The starting design is an 87-residue minibinder that sets three helices against a largely helical surface of its target, the transcriptional regulator SlyA from Alphaproteobacteria.

Target sequence: MQCKFMKANQRREFGFRLVGLSRRWRHYVDEGVAAAGLSDATWAPLFHLHRAGGGLLQKELAARIGLDGSSLVRLLDILEGLGLLQRHTEADDRRAKRLYLTSAGTERVQEIMGRLVPLENDLLQDLGDAEIAVVLSAFEKIEARIRGGCEPDGC

Starting binder sequence: SPGAAAVDESLLDPEERRALRRQYRLAAKFARILARNLSNPEYQEYIRNNPESALRMLELYRGRVHPEDEEALRAIDEVEAAARAAL

Co-folded model of the target and the binder:
């Protein structure tokens, strides 16, 4: 049985549903990560660096995670102190630093993946691949509007 | 592991008892999620490439489930068997 409010005005509910679901998703993942022995916010920078293949600027990583720059700097300081990532200065811009996983960081990401993949599969188990693709396409269109029409080569 | 003896709940105050019951429920829930993922190719690949990490994780779950929770323990045993096969 579909929820009554979905028939009334889906466009007005979309944003509230997205924000609320994001919070509940995060809470579910945090519980599952804690139950599996992961216990801190440092997993997200490592995970996103791995997915990008390394070499992200700090601003690029901040955008992927959804953190402001000062919050990310604190996490990066911790991760670098733990030997899990390194910051390398660009050869042609001394103020630009790219972030790379160390071998210890890569091992930590493998542990993170072993705990996160089962949690995400559980959350997505009632969705087919076609449904997921439609949702991801919608997210991409919304993100492009937020960027103000920024083209792929400019962002 | 043999260290998974039941906690004597009579020694706990109400807050401690609620926290322990929550721990048992969550650990069992997520252990069963791991076992359901044994049919998932990405998780199979994780197990094949990281059997010792998987075994360490399963030891943590075994210490956090109720020692009489046969379904949760069976779920842990299934994932453990897959990890040991990859050693």
């Amino acid at each position: 049985m579909q929820c009554k409010f979905m028939k009334a005005n889906q466009r007005r509910e979309f944003g509230f549903r997205l924000v609320g679901l994001s919070r509940r998703w995060r809470h579910y993942v945090d519980e599952g990560v804690a139950a599996a022995g992961l216990s801190d916010a440092t997993w997200a920078p490592l995970f996103h660096l791995h997915r990008a293949g390394g070499g992200l600027l700090q601003k690029e990583l901040a955008a992927r995670i959804g953190l402001d720059g000062s919050s990310l700097v604190r996490l990066l300081d911790i991760l670098e102190g733990l030997g899990l990532l390194q910051r390398h200065t660009e050869a042609d811009d001394r103020r630009a630093k790219r972030l790379y996983l160390t071998s210890a960081g890569t091992e930590r990401v493998q542990e993170i993946m072993g705990r996160l993949v089962p949690l995400e599969n559980d959350l997505l188990q009632d969705l087919g691949d076609a449904e997921i693709a439609v949702v991801l396409s919608a997210f991409e269109k919304i993100e492009a509007r937020i960027r103000g029409g920024c083209e792929p080569d400019g962002c | 592991s043999p260290g998974a003896a039941a906690v004597d709940e009579s020694l706990l105050d109400p807050e401690e008892r609620r926290a322990l019951r929550r721990q048992y429920r969550l650990a069992a829930k997520f252990a069963r999620i791991l076992a359901r993922n044994l049919s998932n190719p990405e998780y199979q690949e994780y197990i094949r490439n990281n059997p010792e990490s998987a075994l360490r994780m399963l030891e943590l779950y075994r210490g956090r489930v109720h020692p009489e929770d046969e379904e949760a323990l069976r779920a842990i045993d299934e994932v453990e068997a897959a990890a040991r096969a990859a050693l």

On the binder's first helix, Phe30 spreads across a target patch around Gly32, while Ile33, Leu34 and Asn37 gather at target Pro118. The second helix covers target Gly114, Val117 and Pro118, and the third reaches target Ala35, Ala36 and Arg115. Binder Arg22, Arg36 and Arg56 form salt bridges with target Glu31, Asp122 and Glu111, respectively.

All structures here are computed, so every effect on binding is a prediction rather than a measurement. Each mutation is made in the best binder so far, called the parent.

## Design 1: L26R

Q: Does L26R give the target a stronger partner than the parent?

A: No, the prediction is an equivalent one. Binder Leu26, on the first helix, only grazes target Glu31, and arginine rests against it more fully. The charges are complementary, but no salt bridge appears, which may be why the closer contact brings no gain. The parent stays.

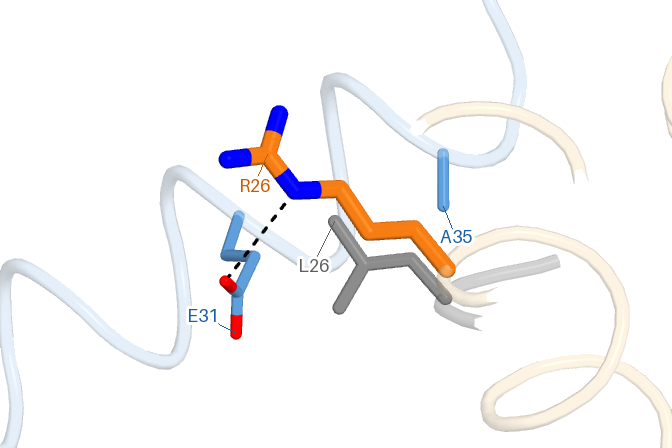
L26R beside target Glu31 and Ala35, with the old side chain in gray, the new one in orange and target residues in blue. In every panel, a dashed line is a polar contact in that particular model; the text goes by what most predictions agree on, which may be fewer bonds.

## Design 2: E42K/R64I

Q: Would dropping E42K/R64I mean missing a better binder?

A: No, predicted binding declines sharply, and the pair is dropped. In the parent, Glu42 on the second helix lies against target Val117, and Arg64 on the third brushes target Ala35. The variant cannot be placed reliably on the target. These modest contacts do not explain so large a loss, and neither mutation can be singled out.

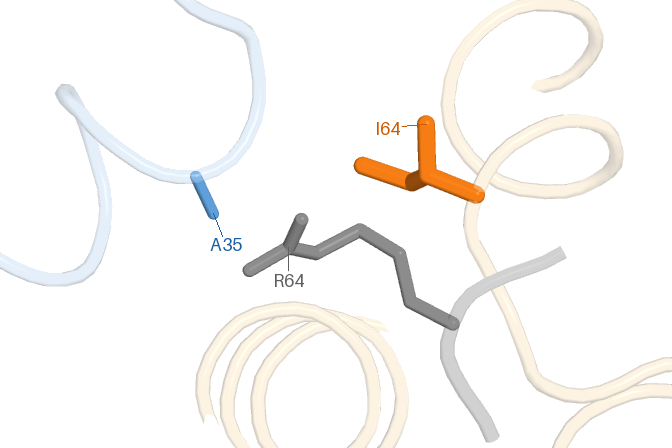
R64I beside target Ala35.

## Design 3: R18E

Q: Is the R18E variant going to bind the target worse?

A: No, it is expected to bind about equally. Neither arginine nor glutamate keeps a lasting target contact from this first-helix position, which probably explains why reversing the charge is tolerated. Elsewhere, binder Asn50 settles against target Gln110, without evident benefit. The parent is unchanged.

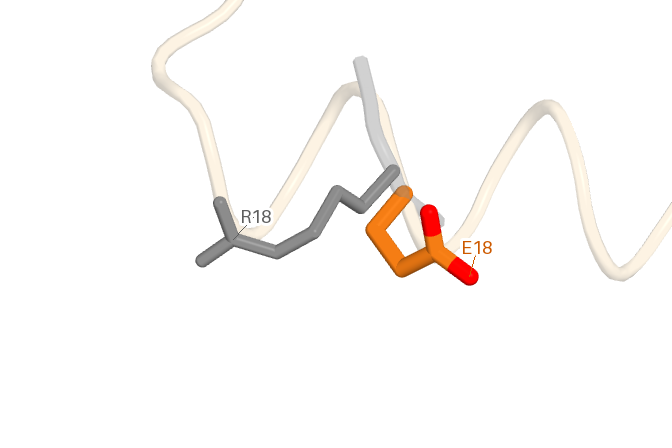
R18E, with no target residue near enough to be drawn.

## Design 4: I33A/Y61F

Q: Could I33A/Y61F give the binder a tighter hold?

A: No, the modelled hold is looser, and the parent stays. Binder Ile33 normally sits against target Pro118 and Asp122, and binder Tyr61, on the third helix, against target Ala35 and Ala36. Alanine removes much of a nonpolar side chain, and phenylalanine removes a hydroxyl. Either loss could matter, and the variant has no dependable structure to help tell them apart.

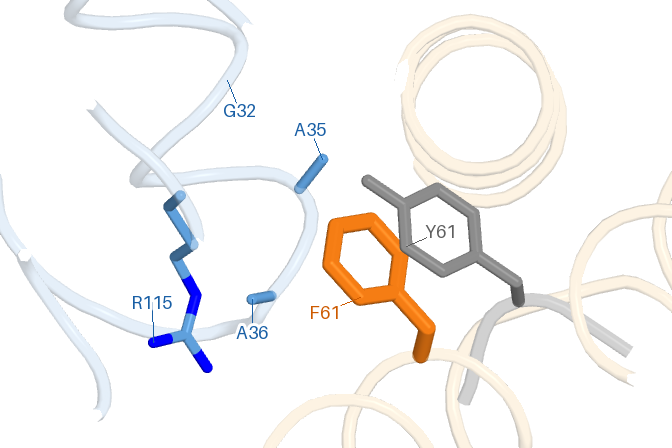
Y61F with target Gly32, Ala35, Ala36 and Arg115.

## Design 5: N37K

Q: Is the N37K variant a stronger binder than the parent?

A: No, it is predicted to be far weaker. Binder Asn37 fits against target Pro118 and hydrogen-bonds to target Asn121. With lysine, no convincing bound arrangement emerges. A likely reason is that the short, neutral amide suits this spot in both reach and bonding, which a long, charged chain cannot match. The binder keeps Asn37.

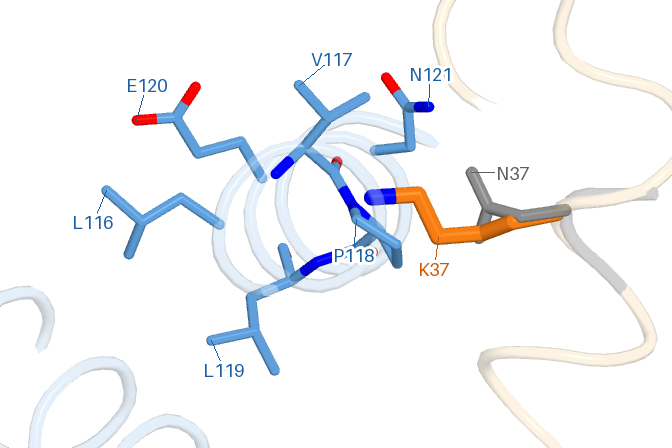
N37K laid onto the parent's pose, with target residues including Val117, Pro118 and Asn121.

## Design 6: R36K

Q: Is there any binding benefit from R36K?

A: Neither benefit nor harm is predicted. Arg36, on the binder's first helix, forms a salt bridge with target Asp122, whereas lysine only skims target Asp122 and Gln125. The bridge therefore seems dispensable, at least while a positive charge remains nearby. The mutation is not carried forward.

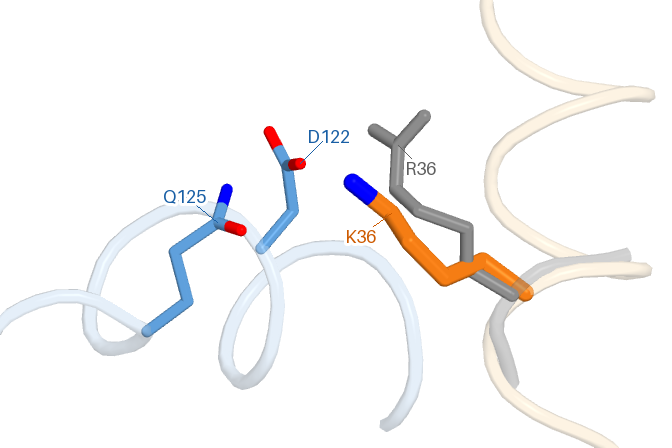
R36K near target Asp122 and Gln125.

## Design 7: R22Y/M57W

Q: Does R22Y/M57W offer the target a stronger partner?

A: No, the computed result is an equivalent partner. On the binder's first helix, Tyr22 replaces the salt bridge to target Glu31 with a hydrogen bond. On the third, Trp57 keeps methionine's contact with target Arg115 and also reaches target Glu111. Both mutations may be harmless, or their effects may cancel. The parent stands.

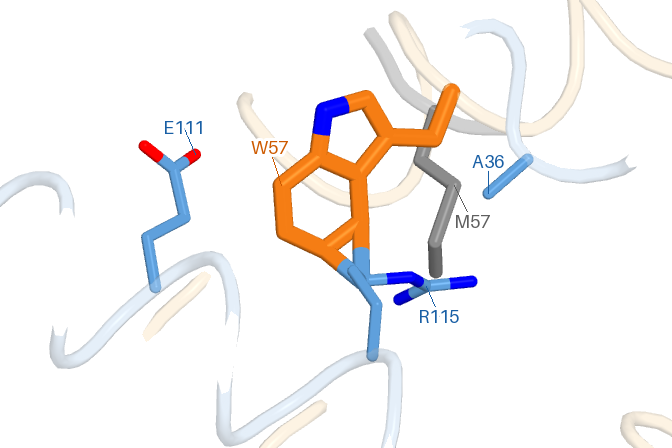
M57W among target Ala36, Glu111 and Arg115.

## Design 8: N37W/M57W

Q: Would leaving out N37W/M57W mean losing a better binder?

A: No, predicted binding falls steeply, so it is left out. Tryptophan removes the amide that binder Asn37 offers to target Asn121 and puts a bulky ring where the binder meets target Pro118. The new contacts are uncertain. Since M57W is tolerated alongside R22Y, suspicion falls on N37W, although this design does not isolate it.

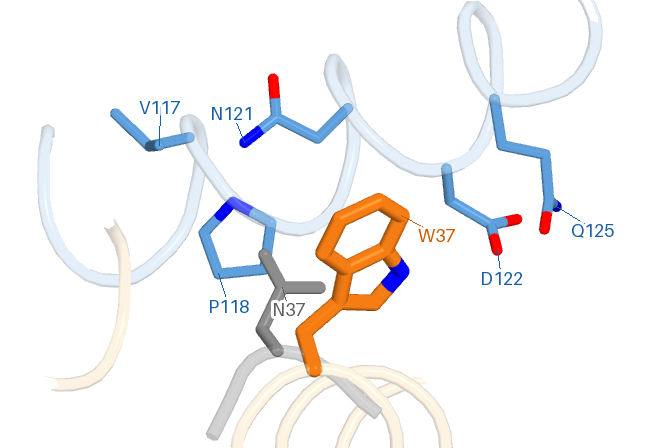
N37W with target residues including Pro118, Asn121 and Asp122.

## Design 9: N37S/M57R

Q: Will the N37S/M57R variant bind the target worse?

A: Yes, far worse by prediction, and the parent stays. Serine may be too short to reproduce the bond from binder Asn37 to target Asn121. Arginine in place of binder Met57 may also be repelled by target Arg115, which the methionine touches. With no trustworthy model of the complex, both explanations remain open.

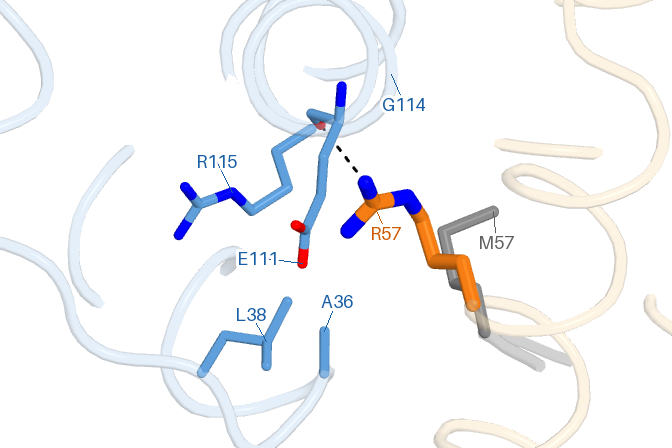
M57R with target residues including Glu111, Gly114 and Arg115.

## Design 10: N50S

Q: Could N50S tighten the binder's hold on the target?

A: No, the predicted hold stays similar. Binder Asn50, in the loop between the second and third helices, makes only glancing contact with target Gln110, and serine does the same. Exchanging one small polar side chain for another apparently changes little here. The parent is retained.

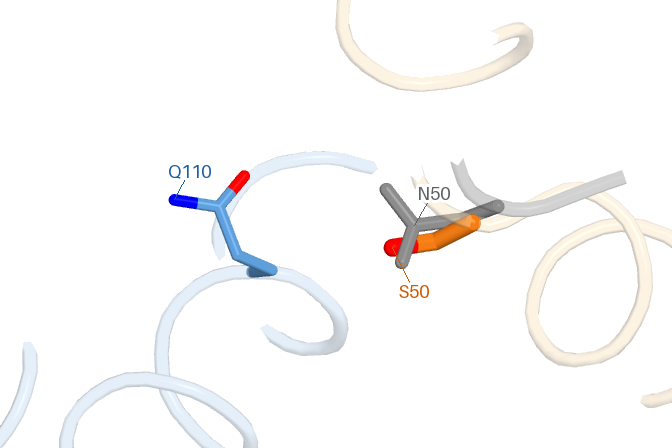
N50S beside target Gln110.

## Design 11: N37F

Q: Does the N37F variant bind more strongly than the parent?

A: No, it is modelled as much weaker and is set aside. Phenylalanine cannot make the hydrogen bond from binder Asn37 to target Asn121, and its ring may crowd target Pro118, though the variant's placement is unresolved. Together with N37K, this single mutation suggests that the site needs a compact polar group.

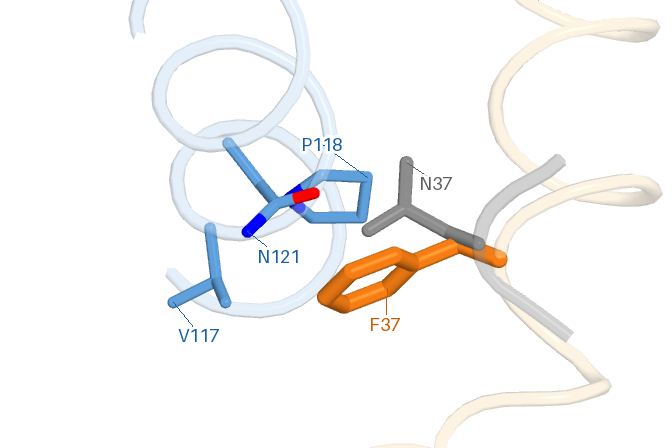
N37F with target Val117, Pro118 and Asn121.

## Design 12: I33K/Y46H

Q: Does I33K/Y46H bring any binding benefit?

A: None. It is a large predicted liability, and the parent stays. Lysine puts a charge where binder Ile33 covers the nonpolar ring of target Pro118, albeit near target Asp122. Histidine shrinks the ring that binder Tyr46, on the second helix, lays over target Gly114. Either could spoil the fit, but the variant finds no well-defined position that would show how.

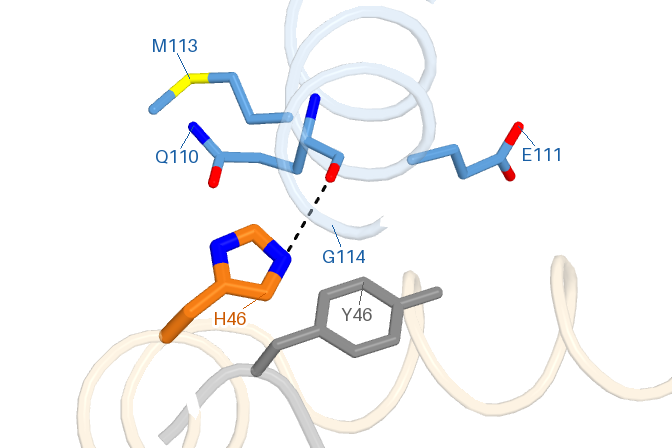
Y46H with target Gln110, Glu111, Met113 and Gly114.

## Design 13: F30V

Q: Does F30V give the target a stronger partner than the parent?

A: Yes, a stronger partner is predicted. Binder Phe30 touches target Tyr28, Glu31, Gly32, Ala35 and Leu119, while valine touches only Gly32. Elsewhere, however, binder Tyr43 gains a hydrogen bond to the backbone of target Gly114, binder Tyr46 meets target Met113, and binder Ser53 meets target Gln110. The large ring may have been propping the surfaces apart, so that a smaller side chain lets the other helices settle. This design becomes the parent.

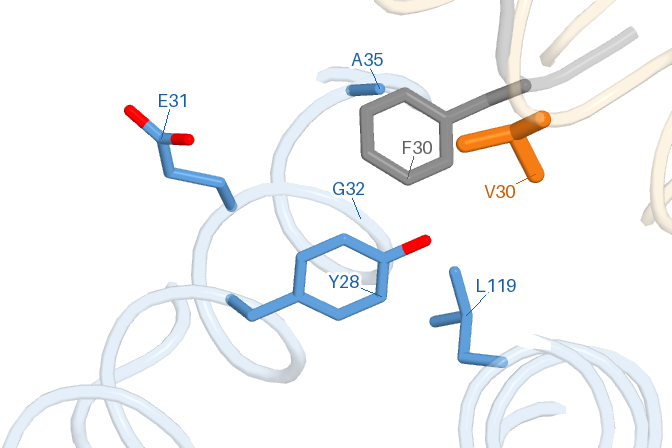
F30V with target Tyr28, Glu31, Gly32, Ala35 and Leu119.

## Design 14: N50H/S53L

Q: Would discarding N50H/S53L mean missing a better binder?

A: Yes, it is predicted to bind better. Where binder Asn50 only brushes target Gln110, histidine rests against it and forms a hydrogen bond. On the third helix, binder Leu53 extends serine's contact with target Gln110 to target Glu111. The larger side chains plausibly fill this edge better, though their shares cannot be separated. The gain comes despite binder Tyr43 losing its contact and hydrogen bond with target Gly114. Both mutations join F30V in the parent.

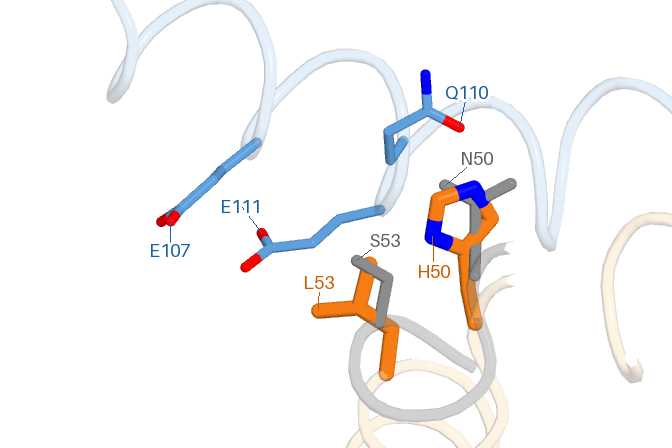
N50H/S53L with target Glu107, Gln110 and Glu111.

## Design 15: L60E/Y61L

Q: Is the L60E/Y61L variant going to bind worse?

A: No, it is expected to bind better. On the parent's third helix, Leu60 leans on target Ala36, while Tyr61 contacts target Ala35, Ala36 and Arg115 and hydrogen-bonds to the backbone of target Gly32. The replacements touch only lightly, binder Glu60 at target Ala36 and Gly37, and binder Leu61 at target Ala35 and Ala36. Meanwhile, binder Tyr43 regains its contact and backbone hydrogen bond with target Gly114. Less bulk here may let the second helix seat better, but neither mutation can take the credit alone. Both are carried forward.

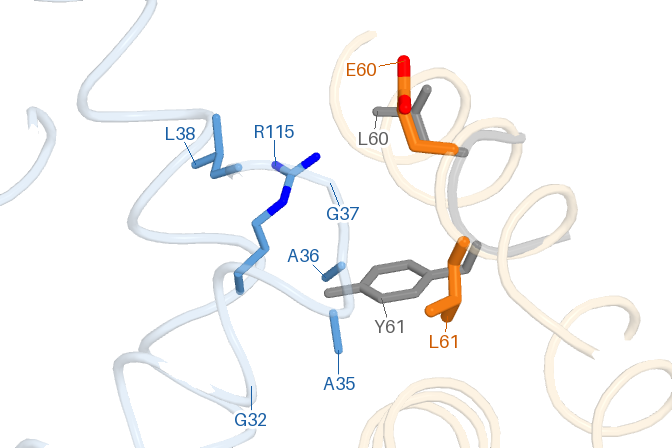
L60E/Y61L with target residues including Gly32, Ala35, Ala36, Gly37 and Arg115.

## The resulting binder

The best design overall carries F30V/N50H/S53L/L60E/Y61L and is predicted to bind far better than the starting design, with a confidently modelled interface.

Final binder sequence: SPGAAAVDESLLDPEERRALRRQYRLAAKVARILARNLSNPEYQEYIRNHPELALRMLEELRGRVHPEDEEALRAIDEVEAAARAAL

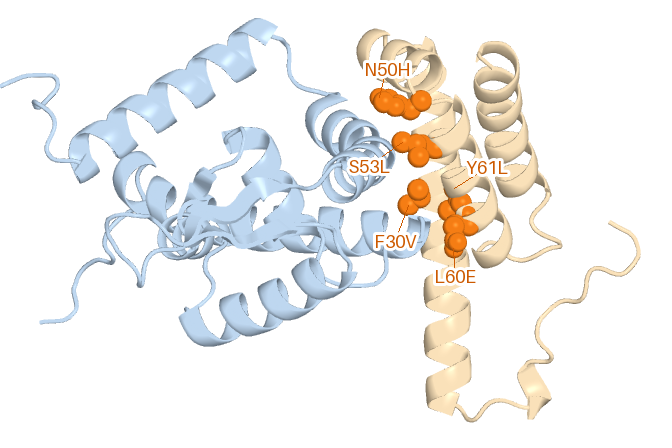
The whole final complex, with the target in pale blue, the binder in pale orange and side chains that differ from the start as orange spheres.

## What this target wants

The predictions favor a binder that surrounds target Pro118 with the nonpolar surfaces of its own Ile33, Leu34 and Tyr43. Binder position 37 is best left as asparagine, which in the final design hydrogen-bonds to target Asn121 and the backbone of target Pro118. Lysine or phenylalanine there is very costly, as are the pairs containing serine or tryptophan.

Binder Tyr43 and Tyr46 supply rings that cover target Gly114 and also hydrogen-bond to the target backbone. Beside target Gln110 and Glu111, histidine and leucine are favored together at binder positions 50 and 53. Facing the small target residues Gly32, Ala35 and Ala36, the predictions prefer less bulk: valine at binder position 30, and leucine at 61 paired with glutamate at 60. Binder Arg36 and Arg56 provide salt bridges, although lysine serves about as well at 36.

The predictions argue against replacing binder Asn37 and against the pairs E42K/R64I, I33A/Y61F and I33K/Y46H. They also warn against keeping a large aromatic side chain merely because it touches many residues, since a smaller one may give the whole interface a better fit.